The target is ribosomal protein S18-alanine N-acetyltransferase.

Target sequence: MAIQNPLPNLTFEPMRLCDLQEIIKIENECFEDPWSETYYALSLKRPRSSEHFYAARHENSIVGYIVFSILHEEAHILNLAVPVAYRRQGIAKYLLTSALKMIQAHDGREVFLEVAVSNLPAQYLYRQFGFRICGTRKNYYGRSKDAYVFRKGEEIHVV

Starting minibinder sequence: MPSVAAQLLEELRLFFGDSEEAQRTAEEVLRRKVERLSEEELEEYLELYARGEREYREGGSPPAQ

Co-folded model of the target and the binder:
Amino acid sequence: MAIQNPLPNLTFEPMRLCDLQEIIKIENECFEDPWSETYYALSLKRPRSSEHFYAARHENSIVGYIVFSILHEEAHILNLAVPVAYRRQGIAKYLLTSALKMIQAHDGREVFLEVAVSNLPAQYLYRQFGFRICGTRKNYYGRSKDAYVFRKGEEIHVV
Amino acid sequence: MPSVAAQLLEELRLFFGDSEEAQRTAEEVLRRKVERLSEEELEEYLELYARGEREYREGGSPPAQ
């Protein structure tokens, strides 16, 4: 079977408070240590100006989401999730591409993220986008569950 | 009296970790910021990184996965 383009008519839109239950279902499916409903609810009710909670939608269903922050020239990818049923259809690439375009539009020049040492598929995706390891945080995701810190930057000529 | 840059360096060192490579990365990131950003902007980063470490250590915002 040939690899297809991403699902047609995907949209990239802010999460809404009314999306909460759908988001939590995906969060619990995707992660051993999911972000809490309380955290999402508070963040959507009282958003910090630097934080961006976005979902990819297809036919009014959420097919993935990404959370990222932008402050001046620096951004962080804080969470990225695609439900199992929608994986391998280019949705993670769509989400990351869309977030990076927003980061660039806000004058972001460096992007950081943490990823589990054991999460090889995510690491592969990030490397395809030009992220490289720049640090290691021991026990970041719990005992013996280390994280790599990844960095993507634009080359900046020093004056 | 420690400068904003010196205080921010300590927070960056916590963020990147203890390895020699991570410490060099923290220094490089700081240098780029000092070369490009005002002291006010550096203070905003200092607050951001210091808050992030407190929230992570105290169970506030969950770490990214």

All structures and effects on binding described here come from computation rather than experiment.

## Candidate 1: Q65→I

Changing the binder's last residue, Q65→I, is predicted to improve binding. Q65 has no lasting partner, whereas isoleucine settles against target A92, P121, A122 and L125, and the binder shifts its pose. A branched hydrocarbon plausibly suits this nonpolar patch better than a polar amide does. Candidate 1 becomes the incumbent, the design on which the next changes are made.

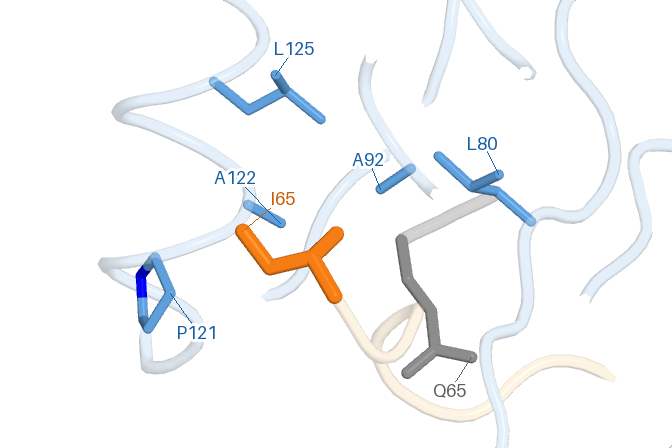
Q65→I near target L80, A92, P121, A122 and L125, with the old side chain in gray, the new one in orange and target residues in blue. These views use one predicted model apiece and draw its polar contacts as dashes; the discussion ignores those that don't recur across predictions.

## Candidate 2: L14→I and E44→N

With L14→I in helix 1 and E44→N in helix 3, the modelled interaction gets weaker. The backbone of L14 hydrogen bonds to target R137, which I14 only grazes. E44 rests against target L71 and hydrogen bonds to target H72, but the shorter asparagine hardly reaches them. Either lost bond could account for the result, and neither change is kept.

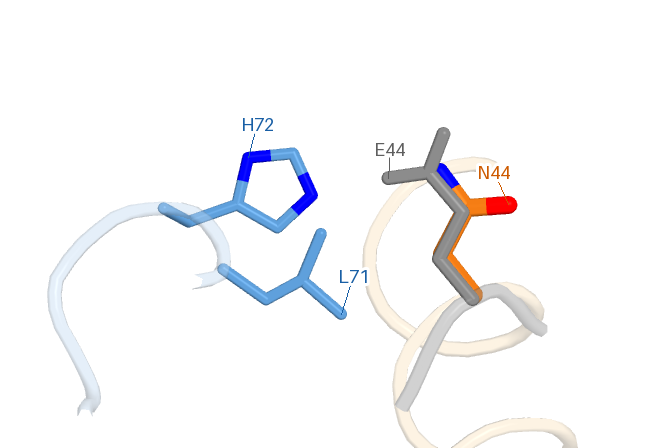
E44→N beside target L71 and H72.

## Candidate 3: R36→K

R36→K, in helix 2, is predicted to be harmless but brings no gain. Arginine and lysine both make only glancing contact with target E73 in this pose. Exchanging positive side chains at so loose a contact probably alters little, and the incumbent stays.

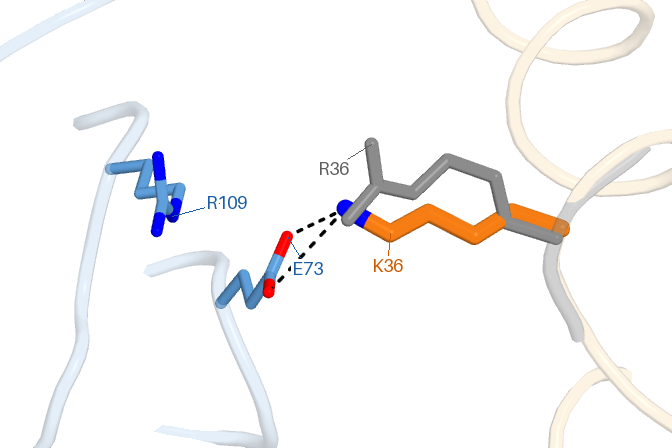
R36→K with target E73 and R109.

## Candidate 4: L14→D

L14→D leaves predicted binding about where it was. Trading a hydrophobic side chain for an acid looks drastic, but this helix 1 position bonds to target R137 through its backbone, and aspartate preserves that bond. The position of the main chain may matter more here than the chemistry of the side chain. The incumbent keeps L14.

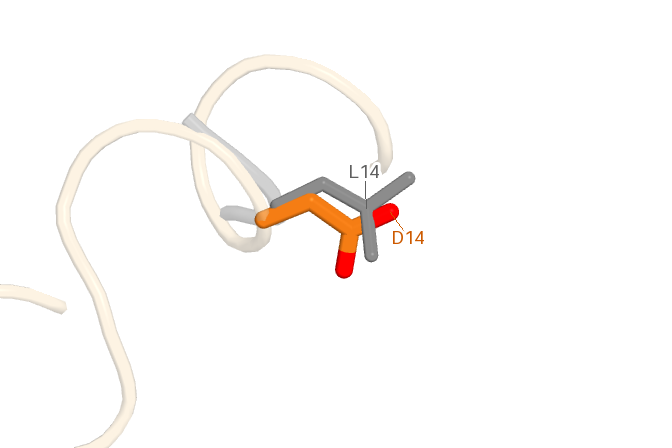
L14→D on the binder.

## Candidate 5: E55→V and S61→A

Combining E55→V in helix 3 with S61→A in the tail loop gives a predicted loss. Valine removes a negative charge from beside target E51 and packs against target W35, which looks favorable in isolation. Alanine, however, gives up serine's hydrogen bond to the backbone of target D33 and most of its contact with target F31.

Elsewhere, binder L14 and E53 lose their links to target R137, and binder R51 loses its salt bridge to target E51. These wider losses may outweigh the new packing, though they cannot be assigned to one change. The incumbent stands.

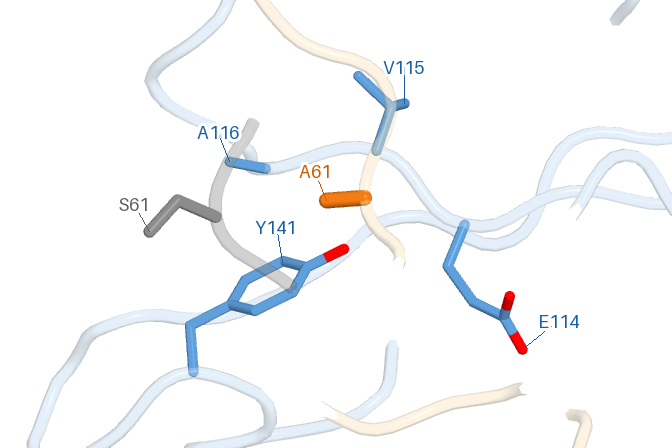
S61→A with target E114, V115, A116 and Y141.

## Candidate 6: A22→M and R57→F

A22→M in helix 2 and R57→F in helix 3 are together predicted to impair binding severely. In the incumbent, A22 has no stable target contact and R57 sits near the like charge of target R137. Removing that repulsion might seem useful, yet the candidate cannot be placed reliably on the target. The old contacts do not explain this, and both changes are dropped.

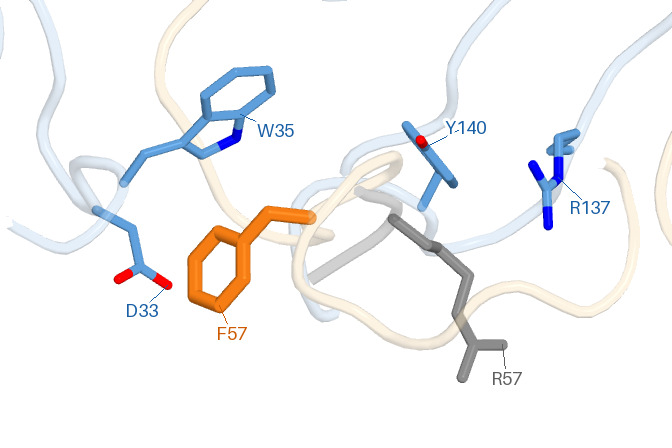
R57→F among target D33, W35, R137 and Y140.

## Candidate 7: F15→E and R36→D

F15→E in helix 1, paired with R36→D in helix 2, produces a large predicted loss. The ring of F15 normally lies against target H76, F112 and V149, while R36 only brushes target E73. The candidate has no trustworthy pose to inspect. Glutamate would bring a charge onto a largely nonpolar surface, and aspartate could repel target E73, so either may contribute. The incumbent is retained.

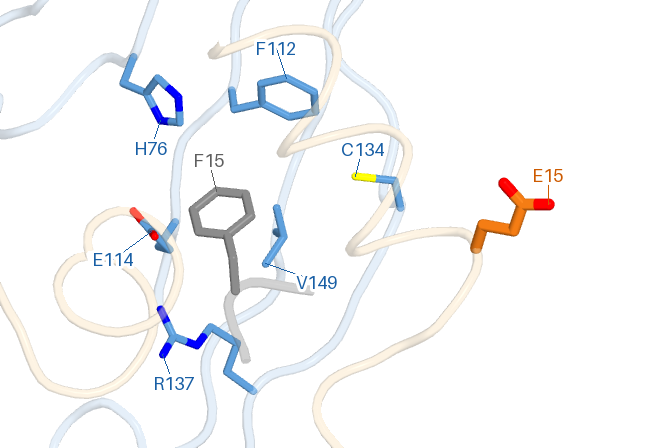
F15→E with target H76, F112, E114 and V149.

## Candidate 8: F16→L and R57→G

When F16→L in helix 1 accompanies R57→G in helix 3, the modelled interaction gets much weaker. F16 packs against target F112, C134 and V149 and forms a main-chain hydrogen bond with target T136, while R57 lies near target R137. No convincing complex emerges after the changes. Leucine may fill the ring's space poorly, and flexible glycine may destabilize the helix. Neither is carried forward.

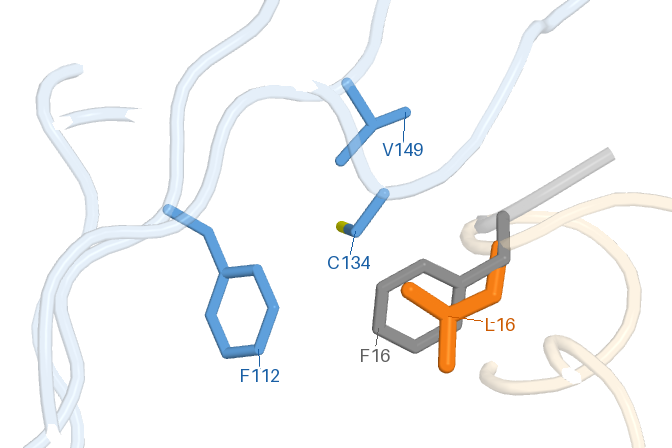
F16→L beside target F112, C134 and V149.

## Candidate 9: F15→W and Y56→L

The pair F15→W and Y56→L is predicted to be very harmful. F15 fits against target H76, F112 and V149, whereas Y56, in helix 3, only skims target W35, L78 and Y140. The candidate's placement is uncertain. Tryptophan is still aromatic but may be too bulky for the site, although the change at 56 prevents a firm conclusion. The incumbent remains.

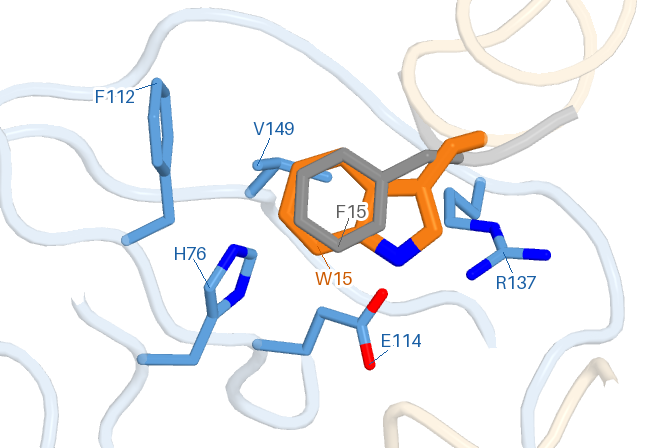
F15→W with target H76, F112, E114, R137 and V149.

## Candidate 10: G17→L

On its own, G17→L is predicted to impair binding sharply. G17 lies in the loop after helix 1 and scarcely meets target T136, yet with leucine there is no dependable pose. Glycine allows backbone angles and close approaches that other residues resist, so it may help position neighboring binder F15 and F16. A residue can matter with little direct contact, and G17 is kept.

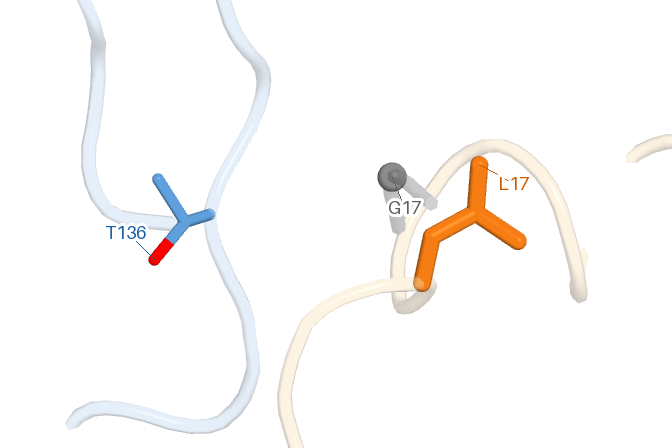
G17→L next to target T136.

## Candidate 11: S61→R and I65→Q

Two tail changes, S61→R and the reversion I65→Q, yield a predicted gain. The pose shifts: position 61 leaves target F31 and D33, and both R61 and binder P62 come to rest on target W35. Position 65 gives up its nonpolar patch, and binder E44 no longer packs against target L71.

This candidate differs from the start only by S61→R and outranks a design that already beat the start, so arginine can be credited with the predicted gain over that first sequence. Its long side chain and flat, charged tip may suit the tryptophan ring. Candidate 11 is the new incumbent.

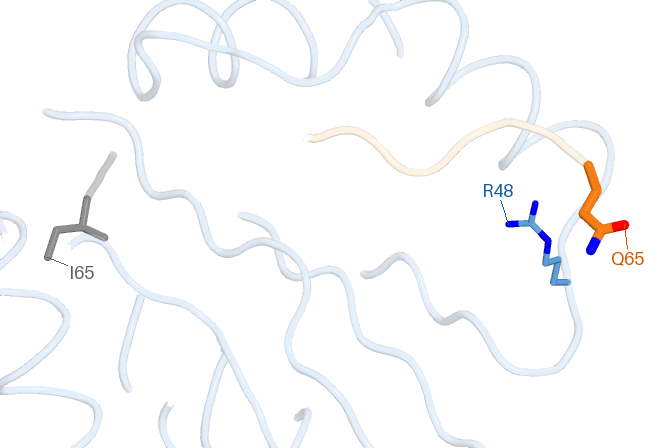
I65→Q with target R48.

## Candidate 12: G17→Y and E28→Q

G17→Y in the loop and E28→Q in helix 2 greatly weaken the modelled interaction. The original residues make only faint contact, with target T136 and H157 respectively, and the candidate finds no reliable fit. The result agrees with the need for glycine suggested by candidate 10, though E28→Q may also contribute. Both are discarded.

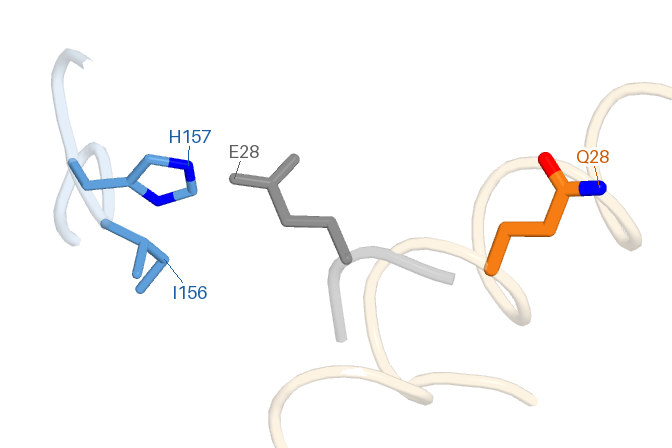
E28→Q near target I156 and H157.

## Candidate 13: R32→N and Y45→W

Making R32→N in helix 2 along with Y45→W in helix 3 brings a steep predicted loss. R32 forms a salt bridge with target E110, despite the nearby positive charge of target R151. Y45 nestles against target L71, H72 and E74 and hydrogen bonds to the backbone of that leucine.

The new contacts cannot be read with confidence. Asparagine cannot supply the salt bridge, and tryptophan is larger than tyrosine and lacks its hydroxyl, so either could be responsible. The incumbent holds.

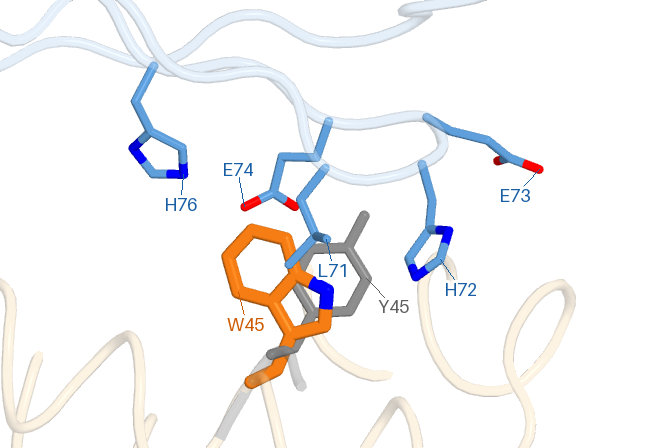
Y45→W among target L71, H72, E73, E74 and H76.

## Candidate 14: G60→I

The tail change G60→I is predicted to be roughly neutral. Glycine lightly touches target W35, while isoleucine packs against target Y39. The added contact brings no evident benefit, perhaps because it is offset by restricting the tail's backbone. The incumbent keeps G60.

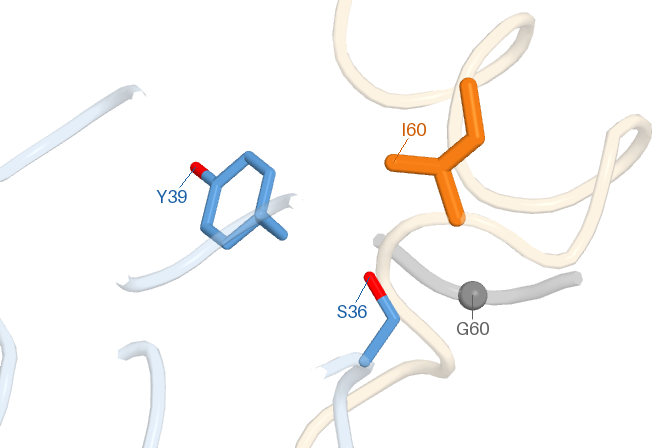
G60→I beside target S36 and Y39.

## Candidate 15: Y45→F and Y49→A

Y45→F and Y49→A, both in helix 3, are predicted to be strongly harmful together. Y45 hydrogen bonds to the backbone of target L71, and Y49 both packs against and hydrogen bonds to target E74 and H76. The changes remove both hydroxyls and one ring, and no well-defined complex remains. The tyrosines probably matter for their mix of packing and polar bonding, but their separate roles are unresolved. Both tyrosines stay.

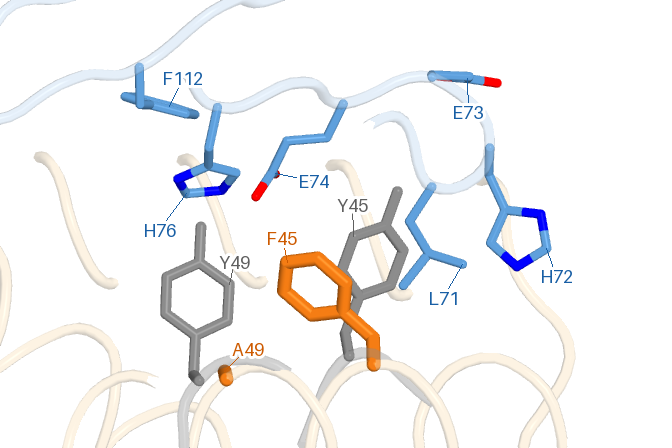
Y45→F and Y49→A with target L71, H72, E74 and H76.

## Candidate 16: A22→G

With A22→G in helix 2, the modelled interaction gets stronger. Position 22 only grazes target C134 and G135, before and after. The difference appears in its neighbors: binder E21 now packs against target C134, and binder T25 hydrogen bonds to that residue's backbone. Glycine usually costs helix stability, but losing the methyl group may let this helix sit closer to the target strand. This candidate becomes the incumbent.

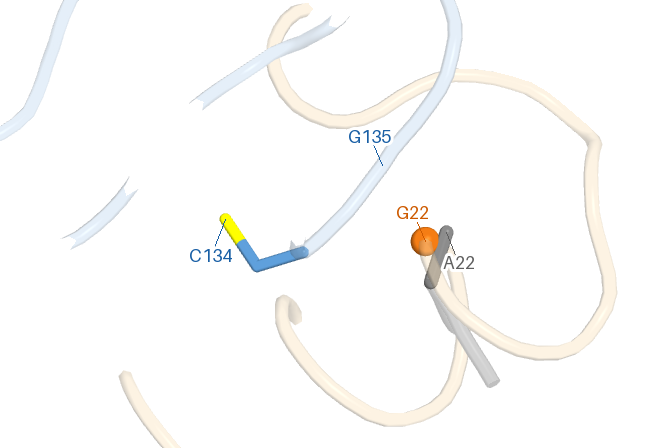
A22→G next to target C134 and G135.

## Candidate 17: L48→N and G60→I

L48→N in helix 3, combined with G60→I in the tail, is predicted to be helpful. Asparagine maintains leucine's packing against target L71, and position 60 trades a main-chain hydrogen bond with target S36 for contact with target Y39. Binder E55 loses its hydrogen bond to that tyrosine but also escapes the like charge of target E51, while binder Q65 leaves target F31.

New packing and reduced repulsion may outweigh the losses. G60→I was neutral alone, but that was before A22→G, so neither change earns sole credit. Both pass into the new incumbent.

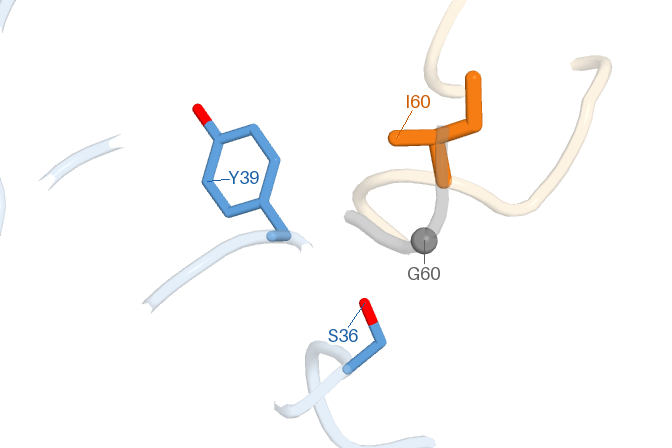
G60→I with target S36 and Y39.

## Candidate 18: K33→L and Y56→W

K33→L in helix 2 and Y56→W in helix 3 result in a large predicted loss. Leucine gives up lysine's salt bridge to target E74 and finds no replacement partner. Tryptophan preserves tyrosine's packing against target Y140 and the hydrogen bond to its backbone, but binder R51 loses its salt bridge to target E51. The missing charge pairs are a plausible cause, though the two changes are not separated. The incumbent is unchanged.

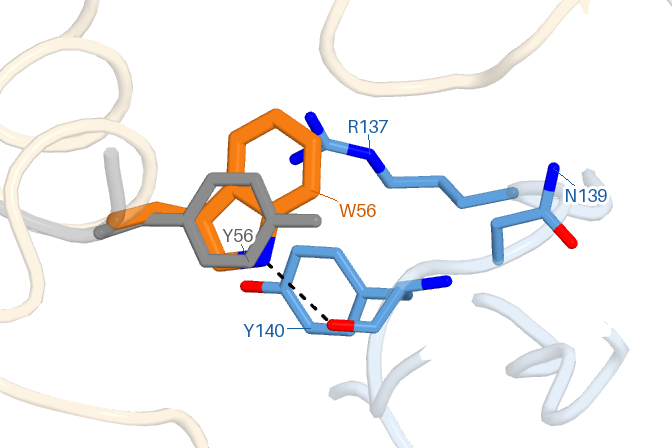
Y56→W near target R137, N139 and Y140.

## What this target wants

Candidate 17 is the best design overall. It carries A22→G, L48→N, G60→I and S61→R, is predicted to bind far better than the start, and has a confidently modelled interface.

Final sequence: MPSVAAQLLEELRLFFGDSEEGQRTAEEVLRRKVERLSEEELEEYLENYARGEREYREGIRPPAQ

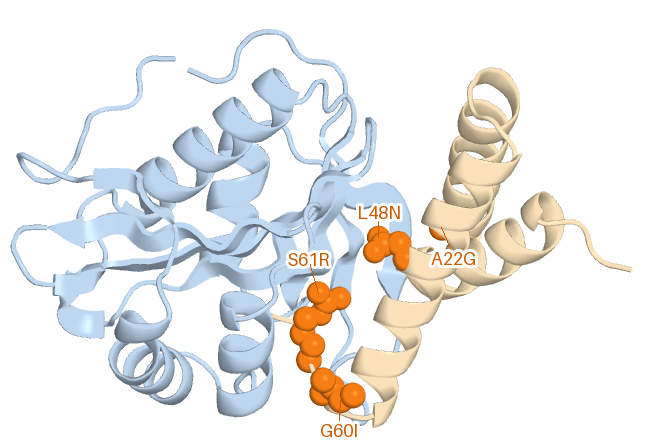
The whole final complex, with the target in pale blue, the binder in pale orange and side chains that differ from the start as orange spheres.

The predictions favor phenylalanines at binder positions 15 and 16, covering the target surface around F112 and V149, and tyrosines at 45 and 49, packing and hydrogen bonding along target L71 to H76. Complementary charges surround these rings: binder R32, K33, R36, R51 and E53 pair with target E110, E74, E73, E51 and R137, respectively. Support for these preferences comes mostly from modelled contacts and paired changes, so their individual weights are uncertain.

Single changes point more directly to glycine at binder positions 17 and 22 and arginine at 61. In the final model, R61 lies against target W35, Y39 and L78 and forms a salt bridge with target E51, while binder I60 meets target Y39 and binder Y56 meets target Y140. There is some latitude, with aspartate tolerated at binder position 14 and lysine at 36.

The predictions argue against bulk at binder position 17, and they disfavor combinations that resize or strip the central aromatic side chains or remove the positive charges at 32 and 33.